The target is a DUF1877 family protein from Gammaproteobacteria bacterium, and the sequence shown may be only one domain of it: MADVFILGPRSELEALSMEDAPEDNGYCLSAGPIDRESRAVLYAQLSGLFIDDALAHEQYDHSIDDQGPHLFALSAEMVTSMAAIDDDQNELVVGDWLASEPMGRHDLELVDVCQFLFDLSHFCQLAIQTPELGVFILSEG
The binder is an 84-residue minibinder, and its starting sequence is: SLSEEEVKELARDFLKEVRAGKIKKSGYPIKIMALGSHRVAFLYDRKEKEVSVFVFEKGKNPIRYLFDDDNNFLEEEEGKPVNQ

Computed backbone of the complex, before any changes:
Amino acid sequence: MADVFILGPRSELEALSMEDAPEDNGYCLSAGPIDRESRAVLYAQLSGLFIDDALAHEQYDHSIDDQGPHLFALSAEMVTSMAAIDDDQNELVVGDWLASEPMGRHDLELVDVCQFLFDLSHFCQLAIQTPELGVFILSEG
Amino acid sequence: SLSEEEVKELARDFLKEVRAGKIKKSGYPIKIMALGSHRVAFLYDRKEKEVSVFVFEKGKNPIRYLFDDDNNFLEEEEGKPVNQ
Repeated sequence: MADVFILGPRSELEALSMEDAPEDNGYCLSAGPIDRESRAVLYAQLSGLFIDDALAHEQYDHSIDDQGPHLFALSAEMVTSMAAIDDDQNELVVGDWLASEPMGRHDLELVDVCQFLFDLSHFCQLAIQTPELGVFILSEG
Repeated sequence: SLSEEEVKELARDFLKEVRAGKIKKSGYPIKIMALGSHRVAFLYDRKEKEVSVFVFEKGKNPIRYLFDDDNNFLEEEEGKPVNQ
């Protein structure tokens, strides 16, 4: 099961339980095969952090069940960095990202990754404008 | 660029969609769309009964337009910079 990004109210998402449908608590964007390691590489490229430090910016919030799914929140720093990606630079950013080893495993098309990054950047831009909203990840593993 | 009348009509259409149950239910119904070179995000605050419309344009800070539940314009405000 692919990880799912959710833009929505912090108060509702922090209370998410097994009886809730994630789609009812926010606007969802599938990560497809783009896993946590791949996303951390992007953030490392944007921020200059070492990869291990970049990994810490997807911050565990709680587990829906002991075996998952698990909810993580993007840090404020990561949200700011993703929001700041200029739309005109999207293809260049994706090109550098796709050249990384974790992304190379996924057999993804440039246009699809560009669309994903465009969508995620807008999640982050709206979260900056609306403090009540956060960008979360629902992950099975 | 979007005129004030265009933004008001977009806000009305969004609120209509929320009331018709066409937007996923949450405490903050949200819609994001592209309009030409603009990106537009809509937010309905069920508690305050207000519609926010954020207009994102390259090279400019976002502009937030606020409407009440009767589609009356309340305020226009420059949003927070996205590259700080």
Every structure and every binding outcome below is computed; nothing here has been measured in a laboratory.

Is Tyr28→Asp + Pro62→Tyr + Lys80→Met something I'd regret ordering, binding-wise? Probably; predicted binding gets far worse than in the running best, which at this point is the starting design and stays so. All three binder residues sit in loops. Tyr28 lies against the target's Pro9, Glu132 and Leu133, Pro62 against Gln129, and Lys80 against Ile128, with a backbone hydrogen bond to Gln129. The variant has no trustworthy modelled arrangement, so its new contacts can't be read. A likely contributor is Asp28, which puts a negative charge near the target's Glu132, though the three edits aren't separated.

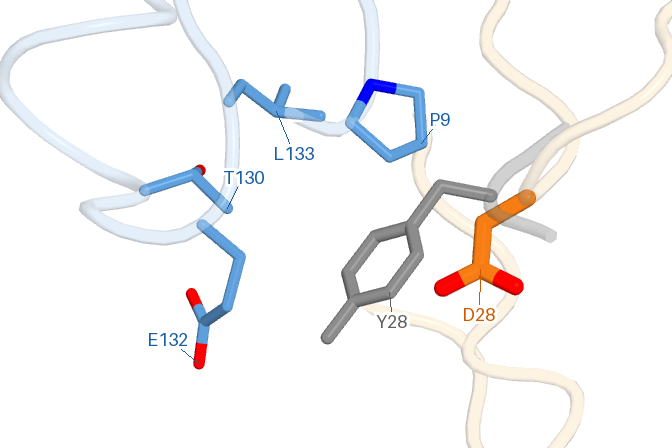
Tyr28→Asp on the binder, laid onto the earlier design's pose, with the old side chain in gray, the new one in orange and the target's Pro9, Thr130, Glu132 and Leu133 in blue. These views use one predicted model apiece and draw its polar contacts as dashes; the text goes by what most predictions agree on, which may be fewer bonds.

Is Ile32→Thr + Lys58→Ile a neutral change as far as binding goes? No, it's detrimental, and the predicted loss is large; the running best is unchanged. Ile32, on the binder's first strand, nestles against the target's Tyr27, Phe123 and Leu126. Lys58, in a loop, forms a salt bridge with Asp88. The model gives no reliable placement for the variant. Both edits plausibly hurt: Thr is more polar than Ile among greasy neighbors, and Ile58 has no charge to offer an aspartate. Which one matters more is unknown.

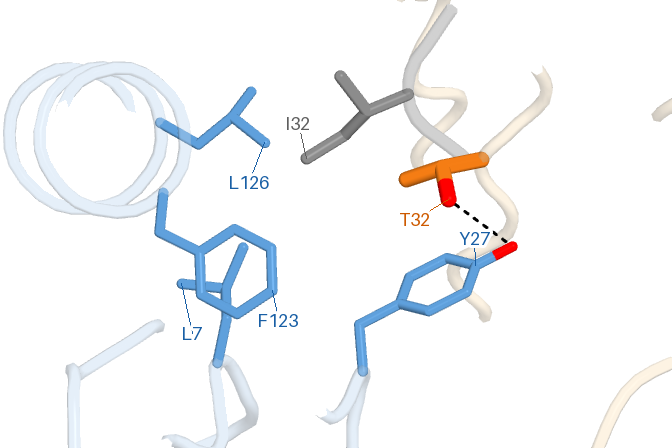
Ile32→Thr on the binder, with the target's Leu7, Tyr27, Phe123 and Leu126.

Is binding to the target preserved in the Gly27→His + Arg39→Leu + Phe56→Asn variant? No, it's predicted to be greatly reduced, and the running best stands. Gly27, in a loop, makes a backbone hydrogen bond to the target's Glu12. Arg39, on strand 2, rests on Phe118 and His122, and Phe56, on strand 3, covers Gln125 and Gln129. With the edits, the modelled complex is too uncertain to show replacement contacts. One plausible cost is swapping a broad aromatic ring at 56 for a small polar side chain, but the other two edits could share the blame.

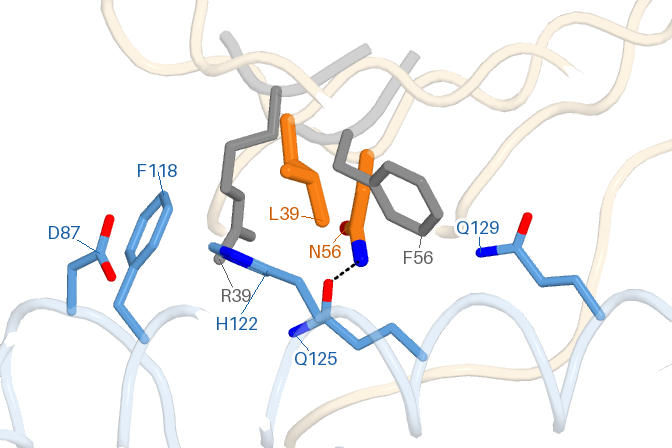
Arg39→Leu and Phe56→Asn on the binder, with the target's Asp87, Phe118, His122, Gln125 and Gln129.

Is Gly27→Gln + Glu76→Lys something I'd regret ordering, binding-wise? No, it's predicted to improve binding, so both edits are carried forward in a new running best. Gln27 keeps the loop's backbone hydrogen bond to the target's Glu12. Position 76, on strand 5, has no lasting contact with the target before or after. Elsewhere, the binder's Ile32 loses its contact with Leu126. The contacts therefore don't explain the gain. Exchanging a negative charge for a positive one may suit a target surface rich in acidic residues, but that is only an inference, and the two edits aren't separated.

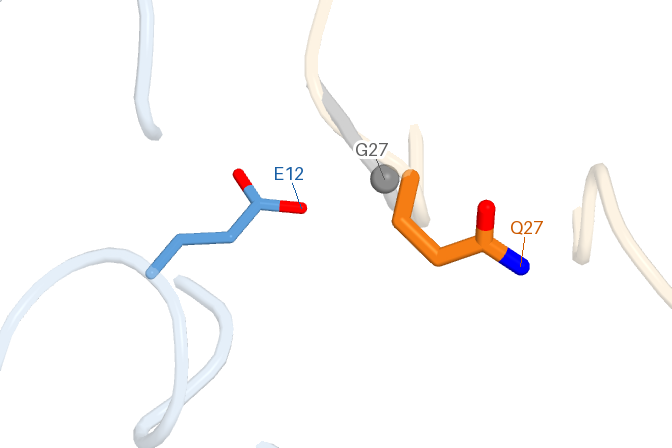
Gly27→Gln on the binder, with the target's Glu12.

Is Lys25→Ser + Leu43→Lys + Phe54→His a neutral change as far as binding goes? No, it's detrimental, with a large predicted loss, and the running best stays put. Lys25, in a loop, lies along the target's Asp24. Leu43, on strand 2, touches Thr130, and Phe54, on strand 3, sits over Leu126 and Gln129. No dependable pose emerges for the variant. Losing a positive charge beside Asp24 is one reasonable suspect, and placing a charge where Leu43 was is another; the trial can't choose between them.

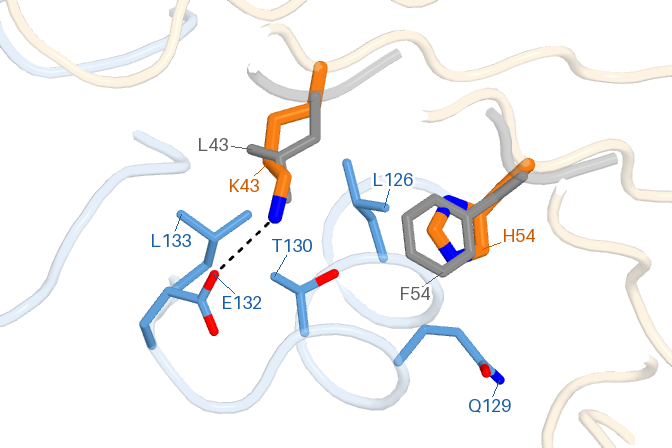
Leu43→Lys and Phe54→His on the binder, with the target's Leu126, Gln129, Thr130, Glu132 and Leu133.

Is binding to the target preserved in the Lys58→Arg variant? No, it's predicted to be reduced, a plain loss rather than a collapse, and Lys58 stays in the running best. This loop residue pairs with the target's Asp88 through a salt bridge and also lies against it. Arg58 does both of the same things in the model. Since the charge and the listed contacts are the same, they don't explain the drop. The trial does isolate the edit, so the prediction favors Lys over Arg here even without a visible reason.

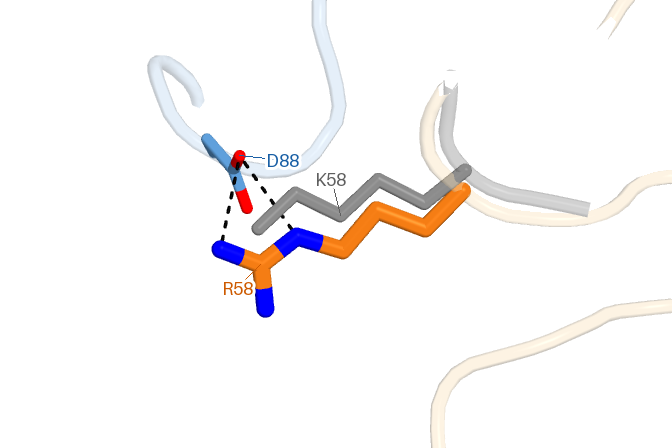
Lys58→Arg on the binder, with the target's Asp88.

Is Lys80→Ser + Asn83→Ile something I'd regret ordering, binding-wise? Probably; binding is predicted to get worse, and the running best is kept. Both residues are in the binder's closing loop. Ser80 retains the backbone hydrogen bond to the target's Gln129 but loses the side chain's contact with Ile128. Asn83 makes light contact with Ala84, Ile85 and Asp86, while Ile83 only grazes Ala84. A greasy side chain with so little to cover probably gains nothing, though the share owed to each edit is unknown.

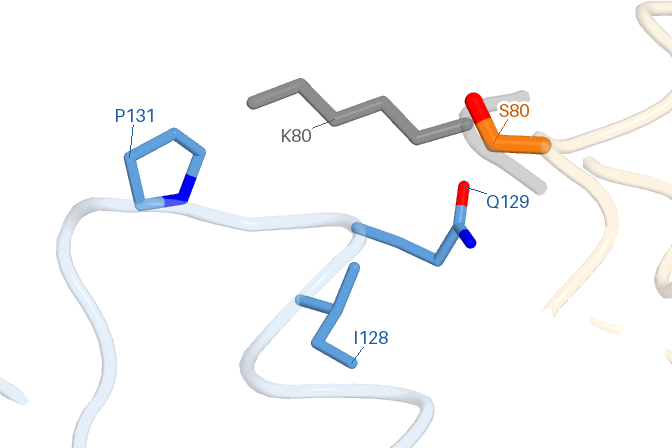
Lys80→Ser on the binder, with the target's Ile128, Gln129 and Pro131.

Is Tyr28→Leu + Leu43→Trp + Phe54→Gln a neutral change as far as binding goes? No, it's detrimental, and by a large predicted margin; the running best holds. In that design, loop residue Tyr28 meets the target's Pro9 and Glu132, strand residue Leu43 meets Thr130, and strand residue Phe54 covers Leu126 and Gln129. The variant's modelled placement is too unsure to interpret. Two aromatic rings are removed and a bulky one is added elsewhere, so a poorer fit is a fair inference, but no single edit can be charged with it.

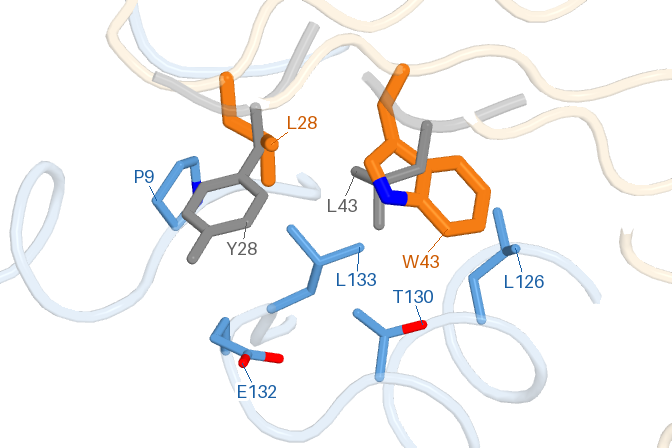
Tyr28→Leu and Leu43→Trp on the binder, with the target's Pro9, Leu126, Thr130, Glu132 and Leu133.

Is binding to the target preserved in the Ser26→His + Phe54→His + Asn83→Trp variant? Preserved and improved, according to the prediction, so all three edits enter the running best. In the loop, Ser26 has a hydrogen bond to the target's Glu12, whereas His26 lies against Glu23. On strand 3, His54 keeps Leu126 but drops Gln129. Trp83 has no lasting target contact. The binder also shifts: Gln27 gives up its backbone bond to Glu12 and reaches Asp24, while Tyr28 leaves Pro9 and Glu132 for Asp24 and Asn25. That new loop footing may underlie the gain, but the edits remain entangled.

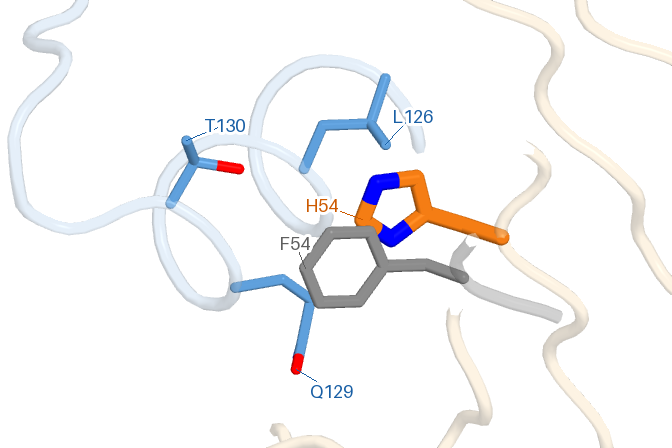
Phe54→His on the binder, with the target's Leu126, Gln129 and Thr130.

Is Met33→Leu + Phe56→Gln + Pro62→Gln something I'd regret ordering, binding-wise? Probably; predicted binding falls far below that of the running best, which remains. Met33, on strand 1, has only a light touch on the target's Phe118. Phe56 spreads over Gln125, Leu126 and Gln129, and loop residue Pro62 also meets Gln129. The variant yields no pose worth reading. Replacing an aromatic ring beside Leu126 with a polar chain is a likely cost, although the other edits aren't ruled out.

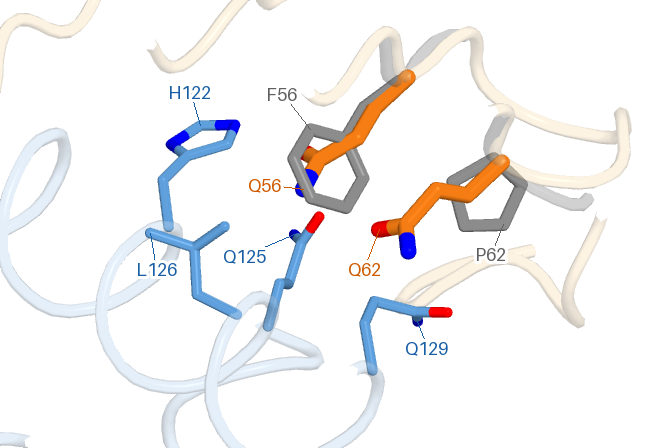
Phe56→Gln and Pro62→Gln on the binder, laid onto the earlier design's pose, with the target's His122, Gln125, Leu126 and Gln129.

Is Lys80→Pro a neutral change as far as binding goes? No, it's detrimental, a plain predicted loss, and Lys80 stays. In the running best this loop residue's backbone hydrogen-bonds to the target's Gln129; Pro80 merely brushes it. Other contacts appear, with the binder's Arg39 hydrogen-bonding to Ser121 and to the backbone of Ile85, and Lys58 reaching Asp86, yet they don't make up the difference. Proline's ring restricts the backbone, which probably costs the bond to Gln129.

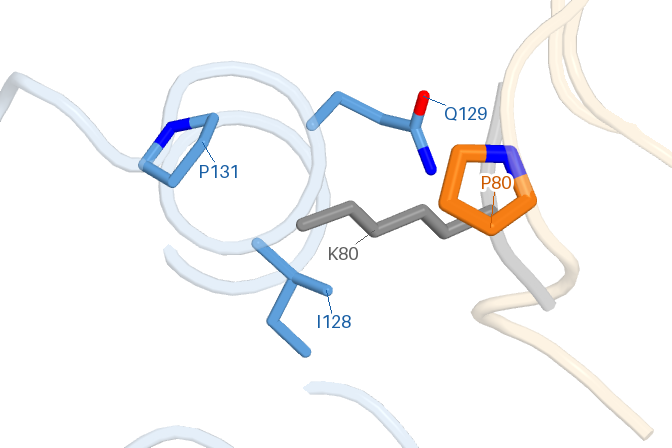
Lys80→Pro on the binder, with the target's Ile128, Gln129 and Pro131.

Is binding to the target preserved in the Trp83→Asn variant? Preserved and improved, the model predicts, so Asn83 returns and joins the other carried edits in the running best. Trp83 has no lasting contact with the target; Asn83 lightly touches Ala83 and Ala84. As a single edit, this shows that Trp83 was not helping the earlier three-edit gain. A large greasy ring with no target partner is probably a burden in this loop.

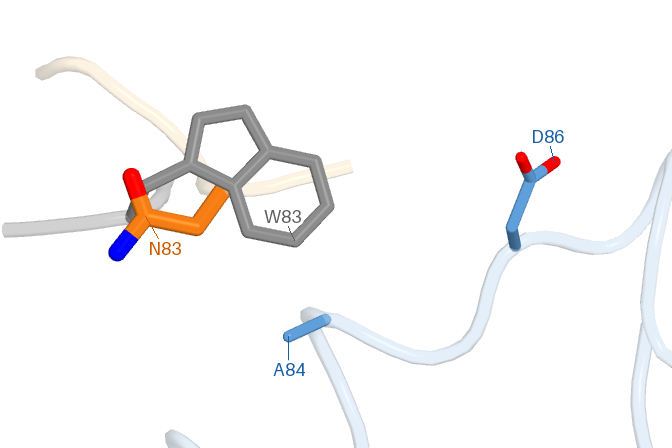
Trp83→Asn on the binder, with the target's Ala84 and Asp86.

Is Gln27→Tyr + Tyr28→Met something I'd regret ordering, binding-wise? Probably; binding is predicted to become far worse, and the running best keeps both loop residues. Gln27 lies against the target's Asp24, while the new Tyr27 turns to Glu23. The binder's Tyr28 spans Asp24, Asn25, Gly26 and the target's own Tyr27; Met28 keeps only the last two. Lys47 gains a salt bridge with Glu12, but that isn't enough. The lost contacts with polar Asp24 and Asn25 plausibly matter, since Met has no polar group like tyrosine's hydroxyl.

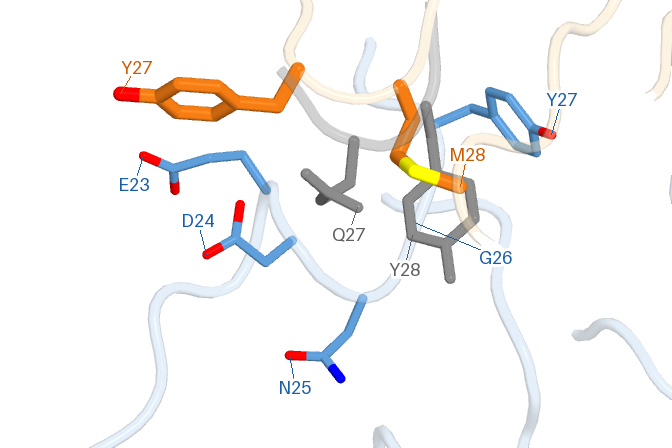
Gln27→Tyr and Tyr28→Met on the binder, with the target's Glu23, Asp24, Asn25, Gly26 and Tyr27.

Is Phe56→His + Pro62→Leu a neutral change as far as binding goes? No, it's detrimental; the predicted loss is large and the running best is untouched. Here the model places the binder differently on the target. Phe56 had covered Gln125, Leu126 and Gln129, whereas His56 hydrogen-bonds to Asp87 and lies against Phe118. Pro62 had rested on Gln129; Leu62 makes only faint contact with His122, Gln125 and Gln129. Histidine is smaller and more polar than Phe, so it probably covers this patch less well, though Leu62 may contribute.

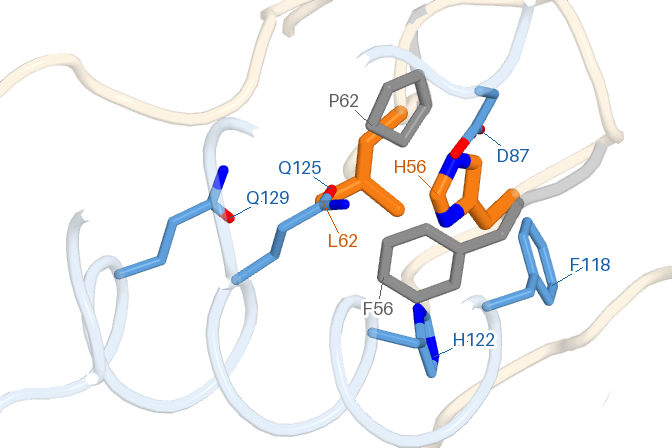
Phe56→His and Pro62→Leu, with the old binder laid onto the new pose and the target's Asp87, Phe118, His122, Gln125 and Gln129.

Is binding to the target preserved in the Lys80→Glu variant? Yes, essentially preserved in the prediction, and with no clear gain the running best keeps Lys80. The backbone hydrogen bond to the target's Gln129 is present with either residue. Reversing the side chain's charge has little predicted effect, which suggests that this loop position contributes mainly through its backbone.

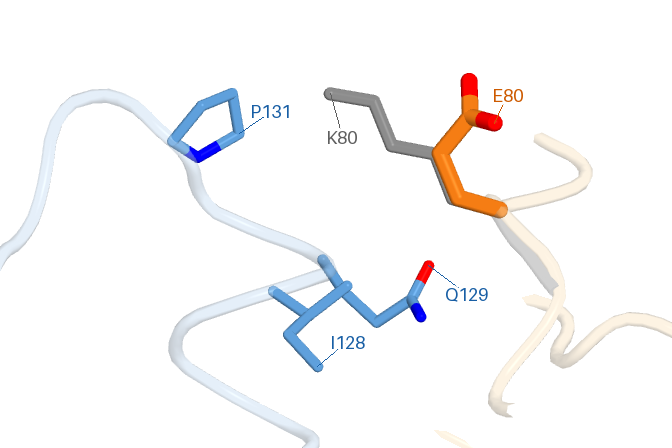
Lys80→Glu on the binder, with the target's Ile128, Gln129 and Pro131.

Is Lys47→His + Phe56→Met + Val82→Gly something I'd regret ordering, binding-wise? Probably; predicted binding is far worse, and the running best carries on. Loop residue Lys47 has slight contact with the target's Asp24, Phe56 covers Gln125, Leu126 and Gln129, and loop residue Val82 sits against Ala83 and Gln125. The variant has no settled modelled pose. Met56 is greasy but not aromatic, and Gly82 has no side chain to fill Val82's place; either could contribute.

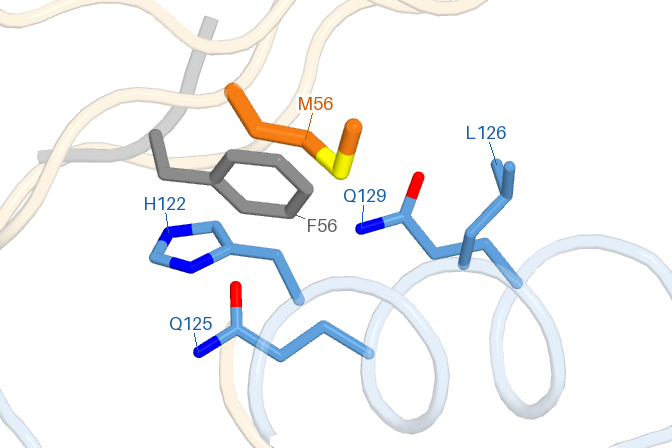
Phe56→Met on the binder, with the target's His122, Gln125, Leu126 and Gln129.

Is Phe56→Met + Gly79→Asn + Val82→Ala a neutral change as far as binding goes? No, it's detrimental, again with a large predicted loss, and the running best remains. Phe56 and Val82 have the contacts just described, and loop residue Gly79 has a faint one with the target's Gln129. Once more the variant's placement is unreliable. Losing the aromatic ring and trimming Val82 probably both reduce coverage, but they change together here, so neither is isolated.

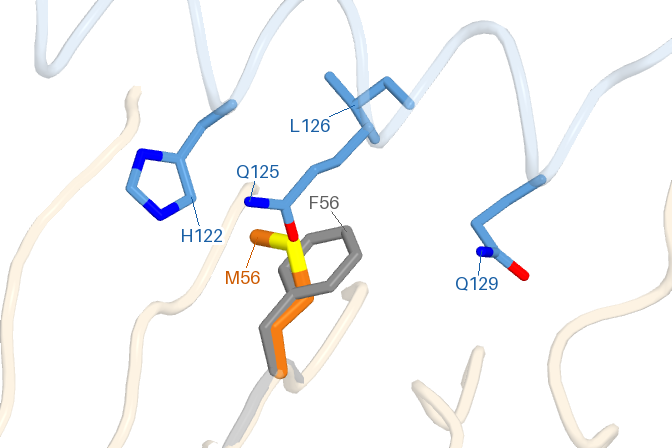
Phe56→Met on the binder, laid onto the earlier design's pose, with the target's His122, Gln125, Leu126 and Gln129.

Is binding to the target preserved in the Asn83→Ser variant? Yes, essentially preserved in the prediction, so the running best stays as it is. Asn83 has only light contact with the target's Ala83 and Ala84, and Ser83 has no lasting contact at all. Little is lost, presumably because little was there. Both side chains are small and polar, and this spot in the loop seems indifferent between them.

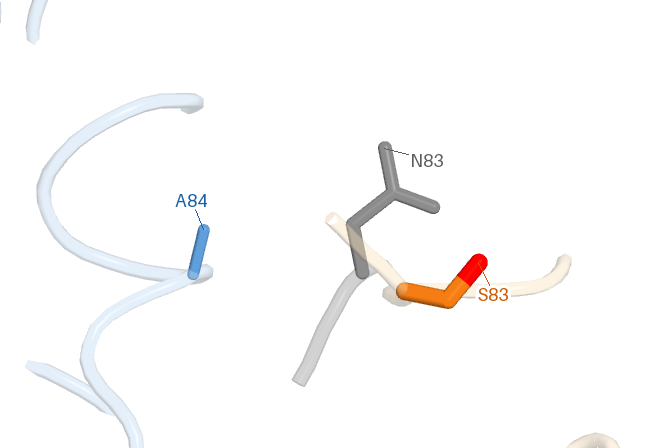
Asn83→Ser on the binder, with the target's Ala84.

Which design is the overall best? It is the one reached with Trp83→Asn. Compared with the start it carries Ser26→His, Gly27→Gln, Phe54→His and Glu76→Lys, and it is predicted to bind far better. Its sequence is: SLSEEEVKELARDFLKEVRAGKIKKHQYPIKIMALGSHRVAFLYDRKEKEVSVHVFEKGKNPIRYLFDDDNNFLEKEEGKPVNQ

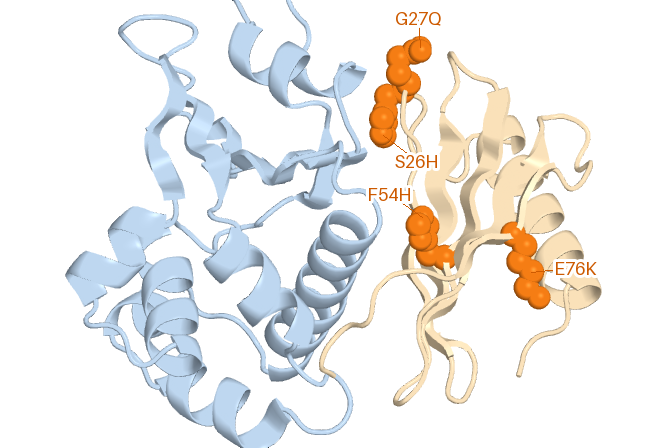
The whole final complex, with the target in pale blue, the binder in pale orange and the side chains that differ from the start as orange spheres.

What does this target want from a binder? The predictions favor a greasy, partly aromatic strand face with positive charge at its edge. Phe56 anchors the center over Gln125, Leu126 and Gln129; Asn, Gln, His and Met all fared far worse there, though always alongside other edits. Ile32 and Leu43 also belong to this face, and the polar, charged or oversized replacements tried there came with large losses, again in company. Position 54 is more forgiving, since His sits there in the final design.

Around the acidic loop, positive charge looks useful. Lys58 pairs with Asp86 and Asp88, and Arg alone is predicted to be worse. Arg39 pairs with Asp87 and Asp88 in the final model. Tyr28 covers the stretch from Asp24 to Tyr27, and no replacement tried beside other edits held up.

At position 80, protect the backbone bond to Gln129: Glu is tolerated, but Pro is not favored. At 83, keep the side chain small and polar, and avoid Trp. Pro62 and Val82 are best left alone, with the caution that their edits were never tested singly.